Researcher: The target is a DUF2203 domain-containing protein from Phycisphaerae, possibly one domain of a longer chain. The binder is a nanobody. Numbers run sequentially along each chain.
Target sequence: MDAFETASLSGLSSVAGRKLFSLAEANRALILVRRVTADMVQAYTHLRQLHDLCRMLESKGRVNEAKKNRQAYTVINERLADLNEELEKIGCEIKDYHLGLVDFPSLFNGKEIFLCWKLGEEQIDHWHAVDEGYTGRRPIADLYHPA
Starting nanobody: QVQLVESGGGLVQAGDSLRLSCAASGRTSRIFTMAWFRQAPGKEREFVAAINLNGGSTYYADSVRGRFTISKDNAKNTVNLRMNSLKSEDTAIYYCAASTSIIPEFYPNEDEYDYWGQGTQVTVSS

Predicted starting complex, target first:
């Protein structure tokens, strides 16, 4: 049985209990999601810096300094995991920790799509198909005015 | 707190295909990478393939590149290993592994993986 929904249905599972957002629901969730995502991007930047520092210190034989920084790395890794859990509870998923790119599962005219938001954008204005991998995103206006 | 269960192993003929699955359960929201390792009789356990659960990037050992495909299915935290063109040297116990590190240092290193399954036997007869 293929899981498909009309555009008016939200919260219905398609396969794995995944929440489906209307555009309005996803934009309301952005109040919390933008704050969580901003924290994730900042923490990820810090995590990469610690990771690179640990590798450099180990390569130079500075073992005690590397151990100290690895402890800090572990703390930040746990914080990022906590933040990722918050997004999962909301029902969305971060796709790029550097840019703060977040996908919201959704339906448009019975077809599953991802509503796509990037940290810094005022609202959700983009989408992509579920099968487009790491491809680019398109304006939501394109759903109403296809090629 | 995470349990990994492999399935899909068995006895096949050289040239056949086989699909292994690994299901993760428990506190899986903290798992960022899943991988397959294998251990042939009398040999050290070796890396086979890995996938980042965010974004889906994949990595393969040279010995399996082009023949094996690791993928994430519709269920989060379930990964598959499709093994094509199997050879007798692919005979091994295949282990699923999972990492809590968001930036793993080196995917083939067993020390990057915090959780391990019990393994599933794959036997390729000539």
């Amino acid at each position: 049985m293929d899981a498909f929904e009309t555009a008016s249905l939200s919260g219905l599972s398609s396969v794995a209990g995944r929440k489906l957002f209307s555009l309005a629901e996803a934009n309301r969730a952005l109040i919390l999601v933008r704050r969580v995502t901003a924290d994730m991007v900042q923490a990820y930047t810090h995590l990469r810096q610690l990771h690179d520092l640990c590798r450099m210190l180990e390569s130079k034989g500075r073992v005690n300094e590397a151990k100290k920084n690895r402890q800090a790395y572990t703390v930040i890794n746990e914080r990022l995991a906590d933040l990722n859990e918050e997004l999962e509870k909301i029902g969305c998923e971060i796709k790029d920790y550097h840019l703060g790119l977040v996908d919201f599962p959704s339906l448009f005219n019975g077809k599953e799509i991802f509503l796509c938001w990037k940290l810094g954008e005022e609202q959700i204005d983009h989408w992509h198909a579920v099968d487009e991998g790491y491809t680019g995103r398109r304006p939501i206006a394109d759903l109403y005015h296809p090629a | 707190q995470v349990q990994l269960v492999e399935s899909g192993g068995g006895l096949v003929q050289a040239g056949d295909s086989l699909r292994l699955s690994c299901a993760a359960s428990g506190r899986t929201s903290r798992i960022f990478t899943m991988a397959w390792f294998r251990q042939a009789p009398g040999k050290e356990r070796e890396f086979v393939a890995a996938i980042n659960l965010n974004g889906g990037s994949t990595y393969y050992a040279d010995s399996v590149r082009g023949r094996f495909t690791i993928s994430k299915d519709n269920a989060k935290n379930t990964v598959n290993l499709r093994m094509n063109s199997l050879k007798s040297e692919d005979t091994a116990i295949y282990y699923c592994a999972a990492s809590t590190s968001i930036i793993p240092e080196f995917y083939p290193n067993e020390d990057e993986y915090d959780y391990w399954g019990q393994g599933t036997q794959v036997t390729v007869s000539s």
Where does the nanobody sit?

Modeller: Mostly on helices. CDR1 faces the target's acidic Glu78, Asp82 and Glu85, with Ala81 and Asn84 among them. CDR3 lies over Tyr44, Leu47, Arg48, His51, Tyr73, Asn77 and Leu80, and reaches Arg55 and Arg70. CDR2 touches Tyr97 in a loop. Structures and binding changes alike are computed by a model that scores predicted interfaces; none are measured.

Researcher: The starting design is the first parent. Up, down or flat: how does the Ile103 to Tyr variant in CDR3 affect binding?

Modeller: Flat, by prediction, so the parent stays. Ile103 packs against the target's Tyr44, Leu47, Arg48 and His51, and its backbone hydrogen-bonds to Tyr73. Tyr103 keeps that backbone bond, gives up Leu47, and adds a hydrogen bond to Tyr44 and packing on Tyr73. The gains and losses plausibly offset each other.

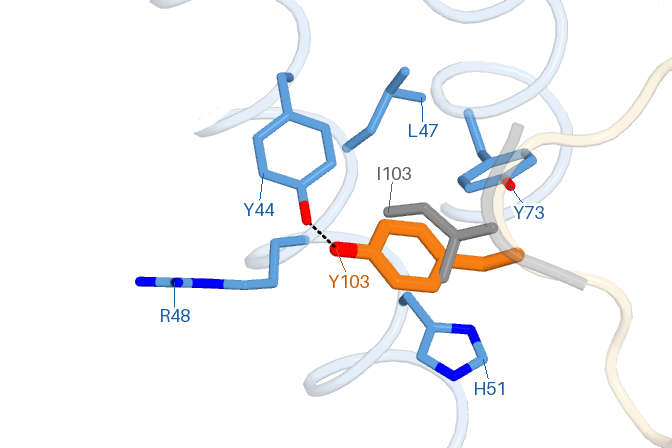
Ile103 to Tyr in the binder, old side chain gray and new one orange, with target residues Tyr44, Leu47, Arg48, His51 and Tyr73 in blue. Each close-up shows one of several predicted models, with close polar atoms joined by dashes; a bond that most other predictions lack is treated as absent in the text.

Researcher: Does the Ile102 to Thr variant, next door in CDR3, gain or lose affinity?

Modeller: It is predicted to lose affinity, and the parent stays. Ile102 packs on the target's Tyr44, Leu47, Asn77 and Leu80, with a backbone hydrogen bond to Asn77. With Thr102 the model no longer settles on a trustworthy pose. Probably the polar hydroxyl suits this greasy pocket poorly.

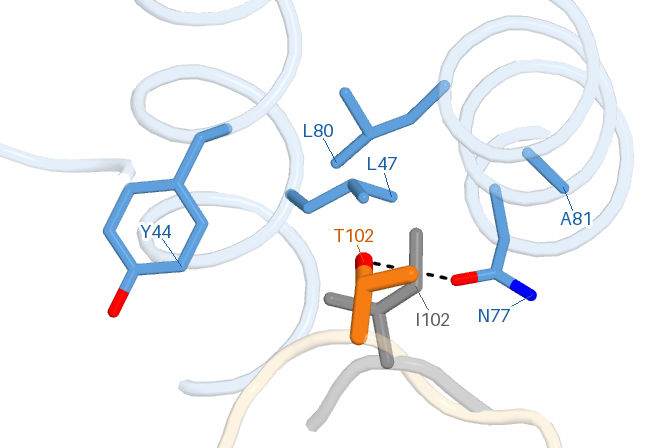
Ile102 to Thr in the binder, with target residues Tyr44, Leu47, Asn77, Leu80 and Ala81.

Researcher: Next, two mutations together: Leu53 to Lys in CDR2 and Ser101 to Val in CDR3. Does this variant hold on more tightly?

Modeller: Seemingly not; its modelled grip loosens, and the parent is kept. Leu53 only grazes the target's Glu93, and Lys53 only grazes Asn84. Ser101 makes slight contact with Tyr73 and Asn77, while Val101 packs on Tyr73. Elsewhere, the binder's Phe32 reaches Tyr97 and its Glu105 hydrogen-bonds to His51. Those contacts look like gains, so they don't explain the loss, and neither mutation can be blamed alone.

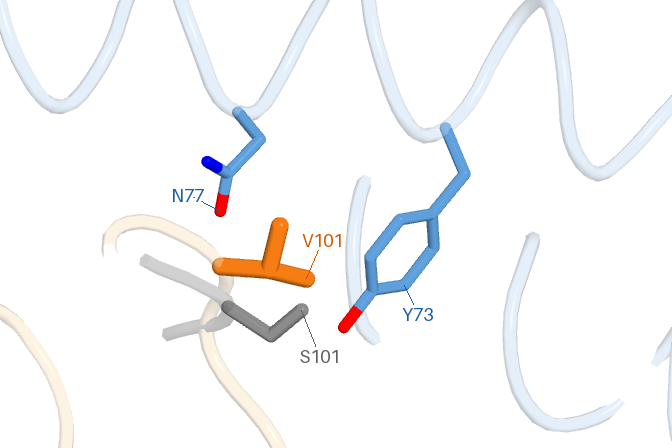
Ser101 to Val in the binder, with target residues Tyr73 and Asn77.

Researcher: What would you expect if Arg30 to Asn, in CDR1, were applied to the parent?

Modeller: Expect much weaker binding, and no change of parent. Arg30 forms salt bridges with the target's Glu78, Asp82 and Glu85 and packs on Ala81. Asn30 leaves the model without a reliable placement. The likely reason is lost charge: asparagine is neutral and can't form salt bridges with three acids.

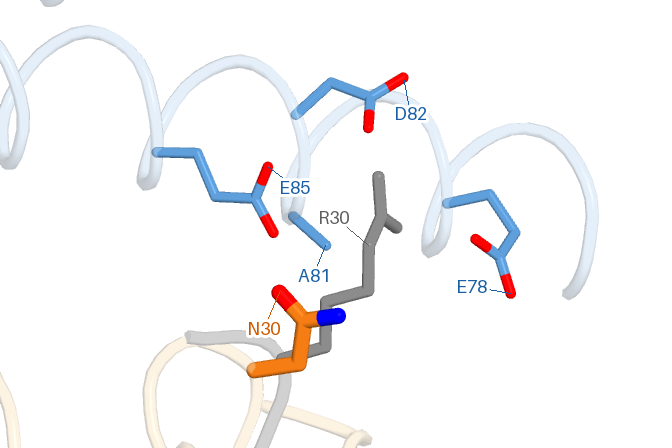
Arg30 to Asn in the binder, with target residues Glu78, Ala81, Asp82 and Glu85.

Researcher: Now Asn54 to Tyr in CDR2 with Ile102 to Tyr in CDR3. Is the pair likely to hurt the interaction?

Modeller: Yes, and badly, according to the predictions; the parent is unchanged. Asn54 hydrogen-bonds to the target's Tyr97 and packs on it, while Ile102 fills the patch around Leu47 and Leu80. With both tyrosines in place, neither contact set can be modelled with confidence. Tyrosine's bulk may be too much for one or both places, but the pair doesn't say which.

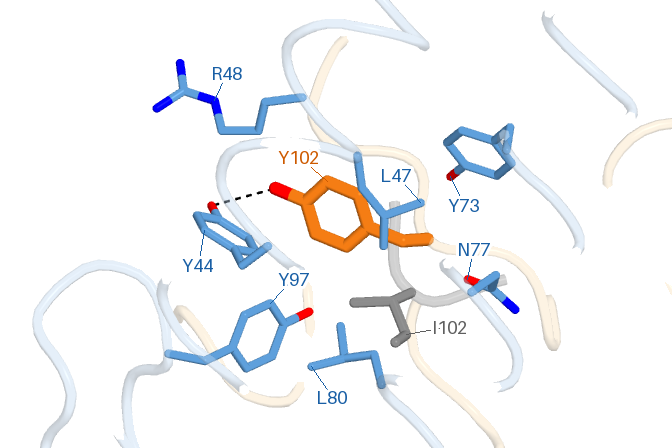
Ile102 to Tyr in the binder, with target residues Tyr44, Leu47, Arg48, Tyr73, Asn77, Leu80 and Tyr97.

Researcher: Evaluate Arg30 to Ile combined with Ser101 to Gly: better binder, worse, or equivalent?

Modeller: A far worse binder, as predicted, so the parent carries on. Arg30 again gives up its salt bridges to Glu78, Asp82 and Glu85, and Ser101 its light touch on Tyr73 and Asn77. The complex has no dependable pose. An uncharged isoleucine facing acids is a likely contributor, though the glycine's share is unknown.

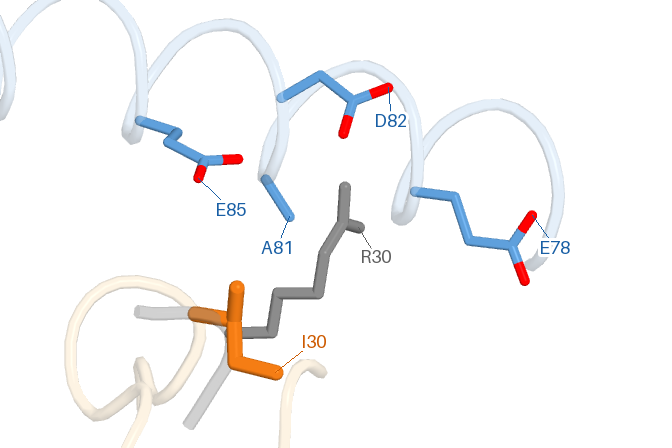
Arg30 to Ile in the binder, with target residues Glu78, Ala81, Asp82 and Glu85.

Researcher: Up, down or flat for Ile103 to Pro?

Modeller: Down, steeply, in the model's ranking, and the parent holds. Ile103's packing on Tyr44, Leu47, Arg48 and His51 and its backbone bond to Tyr73 can no longer be placed with any certainty. Tyrosine was tolerated here, so the trouble may lie in proline's rigid ring, which restricts the backbone.

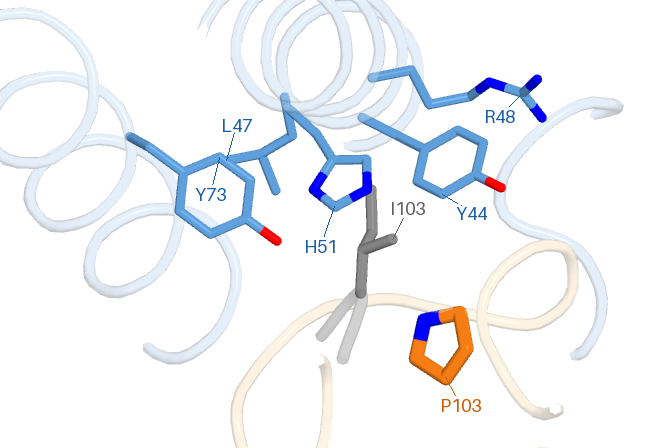
Ile103 to Pro in the binder, with target residues Tyr44, Leu47, Arg48, His51 and Tyr73.

Researcher: Does a variant with Phe32 to Met in CDR1 and Leu53 to Glu in CDR2 gain or lose affinity?

Modeller: It loses a great deal of predicted affinity; the parent remains. Phe32 packs on the target's Ala81 and Asn84, and Leu53 sits lightly by Glu93. The variant's pose is unreliable. Glu53 would bring a negative charge towards an acid, and Met32 lacks an aromatic ring; either could matter, and the pair can't separate them.

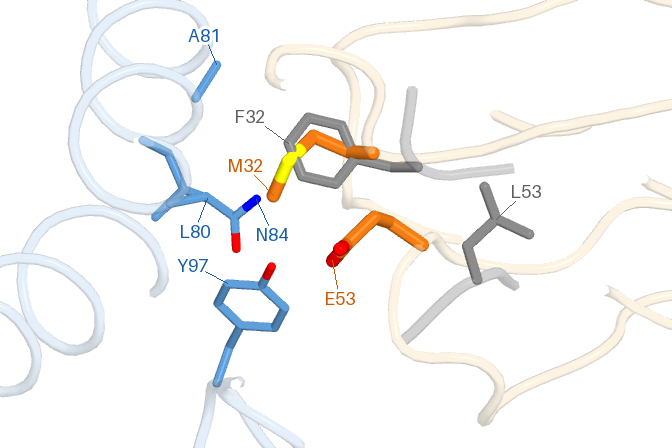
Phe32 to Met and Leu53 to Glu in the binder, with target residues Leu80, Ala81, Asn84 and Tyr97.

Researcher: Ser29 to Arg, in CDR1: does it hold on more tightly?

Modeller: Seemingly not; the predicted grip loosens severely, and the parent stays. Ser29 makes a backbone hydrogen bond to the target's Asn84 and another hydrogen bond to Glu85. Arg29 yields no convincing pose. Its charge should suit nearby acids, so size is the likelier problem.

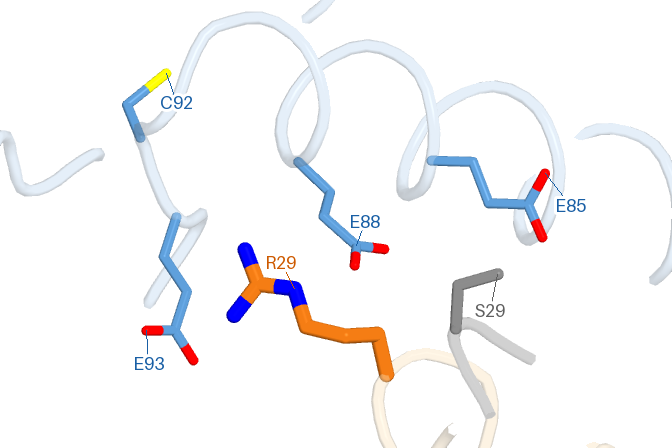
Ser29 to Arg in the binder, with target residues Glu85, Glu88, Cys92 and Glu93.

Researcher: What would you expect from Ser29 to Thr at the same position?

Modeller: Expect roughly unchanged binding, so the parent is retained. Thr29 keeps the backbone hydrogen bond to Asn84, drops the one to Glu85 and packs on Glu88. Threonine is only slightly larger than serine, which probably lets the loop stay put.

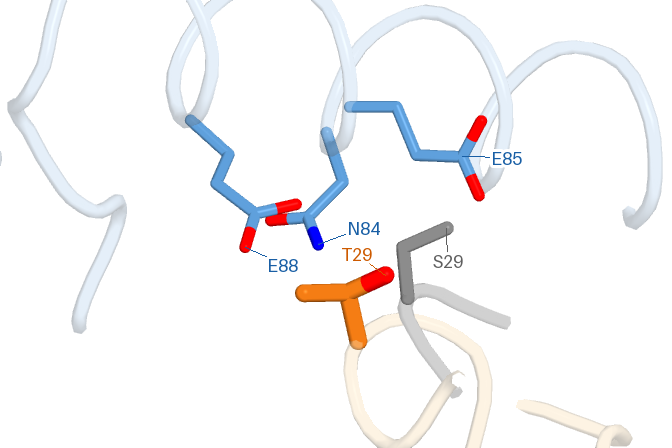
Ser29 to Thr in the binder, with target residues Asn84, Glu85 and Glu88.

Researcher: Is Ile102 to Val likely to hurt the interaction?

Modeller: No, it should actually help, by the model's estimate, and this variant becomes the parent. Val102 keeps everything Ile102 had: packing on Tyr44, Leu47, Asn77 and Leu80, and the backbone bond to Asn77. The contacts therefore don't show where the gain comes from; a slightly smaller greasy side chain may simply fit better.

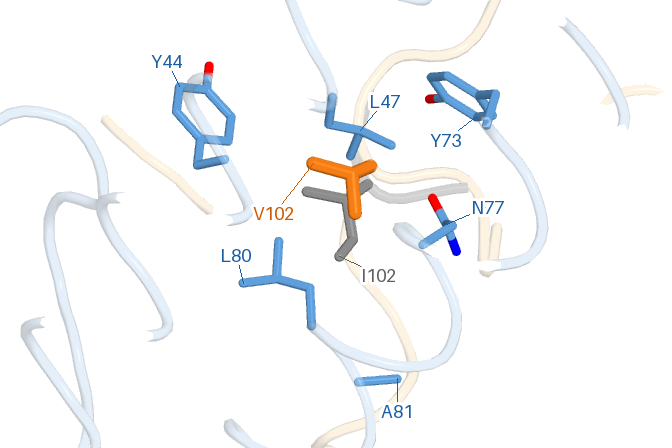
Ile102 to Val in the binder, with target residues Tyr44, Leu47, Tyr73, Asn77, Leu80 and Ala81.

Researcher: With Val102 in the parent, evaluate Gly26 to Met, at the start of CDR1.

Modeller: Worse binder, the predictions say, so the Val102 parent stays. Neither Gly26 nor Met26 has a lasting contact with the target. Nearby, though, the binder's Arg27 loses its salt bridge with Glu85, a plausible cause. New hydrogen bonds from Asn54 to Tyr97 and Ser101 to Tyr73 don't make up for it.

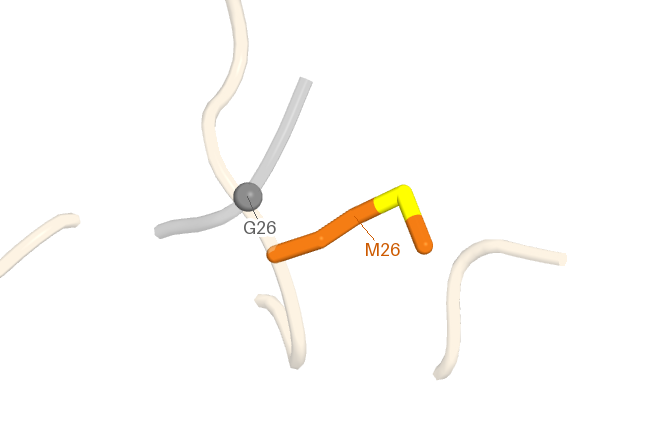
Gly26 to Met in the binder, with no target residue close enough to be drawn.

Researcher: Up, down or flat for Ser29 to Asn together with Asn54 to Phe?

Modeller: Far down, as modelled; no change of parent. In this parent Ser29 bonds to Asn84 through its backbone, hydrogen-bonds to Glu88 and packs on Glu85 and Glu88. Asn54 hydrogen-bonds to the backbone of Tyr97 and packs on that residue. The double variant has no steady pose. Phe54 can't supply a side-chain hydrogen bond, which may contribute, but Asn29 could be at fault too.

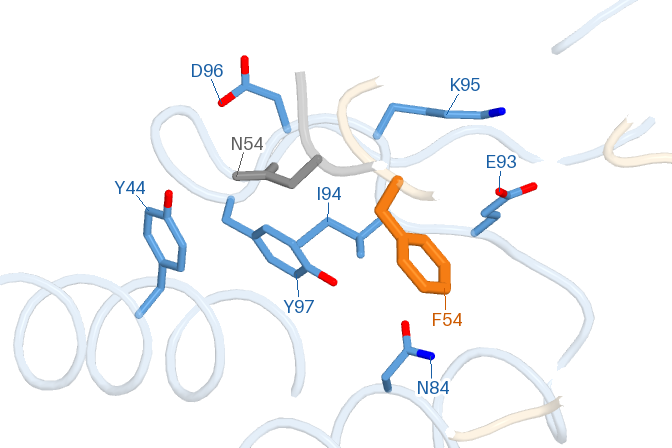
Asn54 to Phe in the binder, with target residues Tyr44, Asn84, Glu93, Ile94, Lys95, Asp96 and Tyr97.

Researcher: Does Arg30 to Gln gain or lose affinity?

Modeller: It loses a large amount of predicted affinity, and the parent stays. Glutamine is long and polar but neutral, so the salt bridges to Glu78, Asp82 and Glu85 are out of reach, and the modelled pose is not credible. As with asparagine, missing charge is the likely explanation.

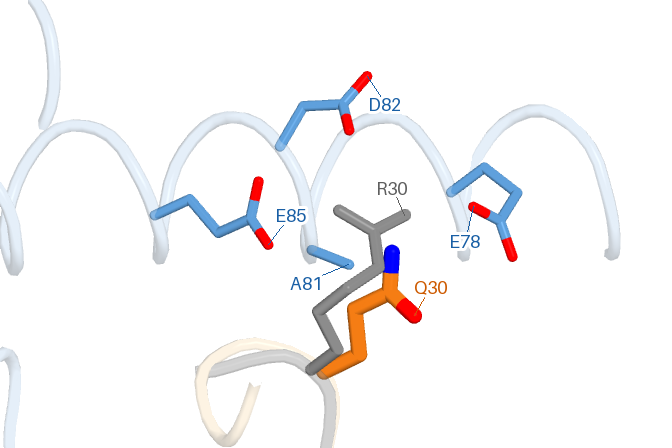
Arg30 to Gln in the binder, the variant laid onto the earlier design's pose, with target residues Glu78, Ala81, Asp82 and Glu85.

Researcher: Does Phe32 to Trp give a tighter hold?

Modeller: Seemingly not; the computed grip is far weaker, and the parent is kept. Phe32 now packs on the target's Leu80, Ala81 and Tyr97. Trp32 is aromatic too, yet the model can't place it confidently. Its larger ring system is probably too big for the space.

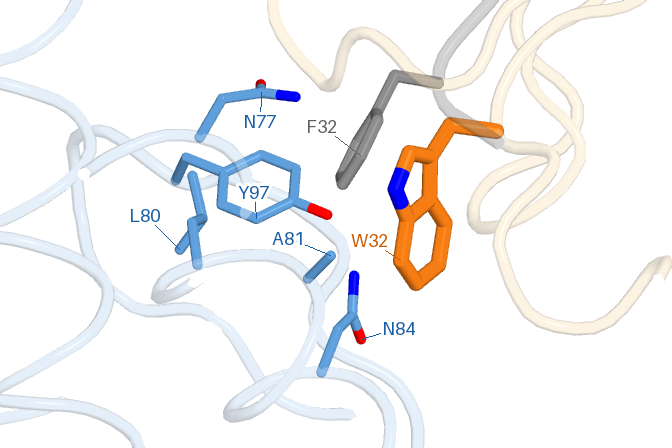
Phe32 to Trp in the binder, with target residues Asn77, Leu80, Ala81, Asn84 and Tyr97.

Researcher: What would you expect from Ser101 to Glu plus Pro104 to Phe, both in CDR3?

Modeller: Expect stronger binding, probably; both mutations enter the parent. Pro104 merely brushes His51, whereas Phe104 packs on Tyr44, Leu47, Arg48, His51 and Tyr73. Glu101 has only light contacts, with Arg70, Thr74 and Asn77. Ile103 gives up Arg48 and His51, and Val102 leaves Leu80 but gains a backbone bond to Tyr73. The binder's Lys72 also forms a salt bridge with Glu93. The large aromatic surface of Phe104 is the likeliest source of the gain, though the pair was not separated.

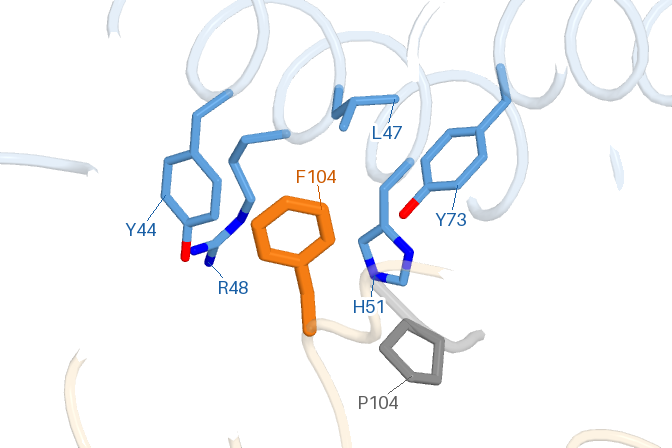
Pro104 to Phe in the binder, the old binder laid onto the new pose, with target residues Tyr44, Leu47, Arg48, His51 and Tyr73.

Researcher: On that new parent, is Ile31 to Leu with Glu105 to Asp likely to hurt?

Modeller: No, the interaction probably stays the same, and the parent does too. Residue 31, in CDR1, has no steady contact either way. Glu105 packs on His51; Asp105 does as well, adding a hydrogen bond to His51 and a salt bridge with Arg55. Asn54 also gains a hydrogen bond to the backbone of Ile94. Why these extras bring no predicted benefit isn't clear from the contacts.

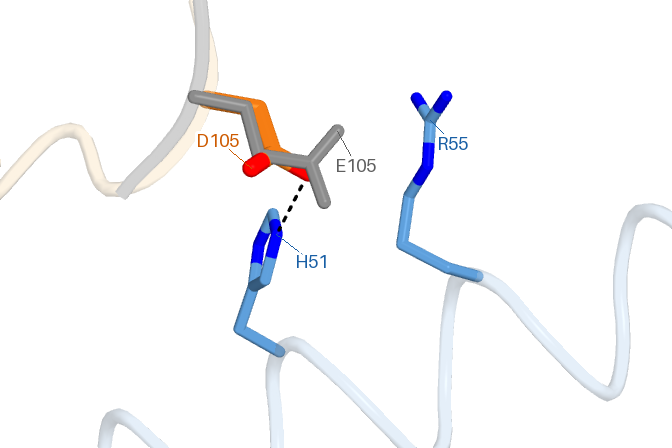
Glu105 to Asp in the binder, with target residues His51 and Arg55.

Researcher: Evaluate Gly55 to Ser in CDR2 with Tyr107 to Lys in CDR3.

Modeller: Better binder, by prediction, and both mutations are carried forward. The contacts only partly explain it. Gly55 loses a backbone-to-backbone hydrogen bond with Lys95, and Lys107 comes near Arg70, a like charge. Against that, Asn54 now hydrogen-bonds to Tyr44 and packs on it, and Val102 regains Asn77. Which mutation helps is unresolved.

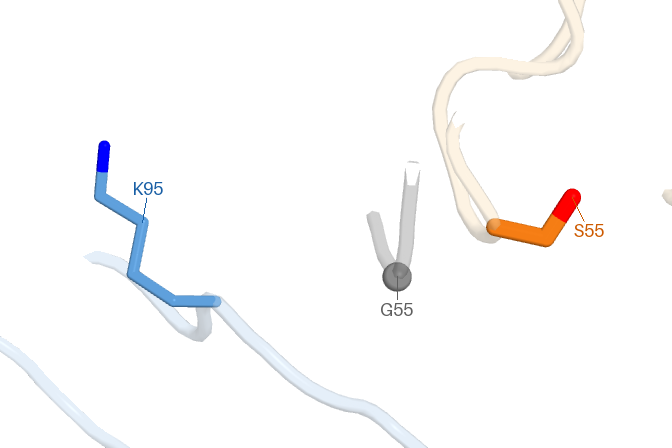
Gly55 to Ser in the binder, with target residue Lys95.

Researcher: Where does that leave the design?

Modeller: This last variant is the overall best, predicted to bind far better than the start. It carries Gly55 to Ser, Ser101 to Glu, Ile102 to Val, Pro104 to Phe and Tyr107 to Lys. In its confidently modelled interface, Glu101 forms a salt bridge with the target's Arg70, and Glu105 one with Arg55.
Final nanobody: QVQLVESGGGLVQAGDSLRLSCAASGRTSRIFTMAWFRQAPGKEREFVAAINLNSGSTYYADSVRGRFTISKDNAKNTVNLRMNSLKSEDTAIYYCAASTEVIFEFKPNEDEYDYWGQGTQVTVSS

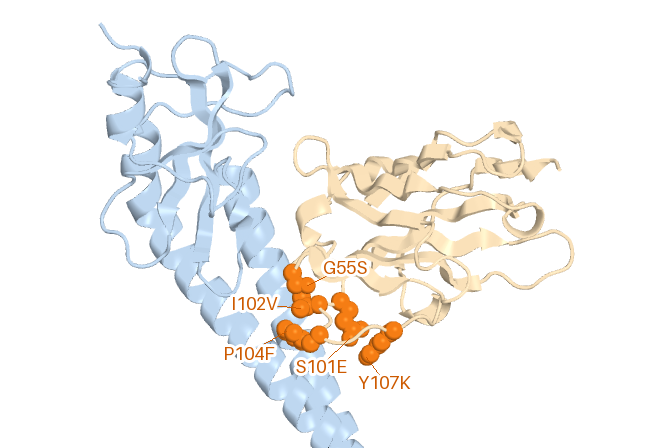
The whole final complex, target pale blue and binder pale orange, with the side chains that differ from the start shown as orange spheres.

Researcher: So what does this target want from a binder?

Modeller: The predictions favor a positive charge at position 30, facing Glu78, Asp82 and Glu85: every neutral replacement fares far worse, though isoleucine came with a second mutation. Position 29 favors something small, serine or threonine; arginine does badly. Position 32 favors phenylalanine, since tryptophan fails alone and methionine fails in a pair.

In CDR3, position 102 favors a compact, greasy side chain, valine over isoleucine, and not threonine. Position 103 accepts isoleucine or tyrosine but not proline. A large aromatic at 104 looks valuable over Tyr44, Leu47 and His51, and an acid at 101 may help near Arg70, but those two arrived together. At 105, glutamate and aspartate look interchangeable.

In CDR2, keeping Asn54 is the cautious choice, as both aromatic replacements failed, but only in pairs. Serine at 55 and lysine at 107 are favored jointly, with their separate roles unknown. Avoid methionine at 26: even a residue without target contacts can matter.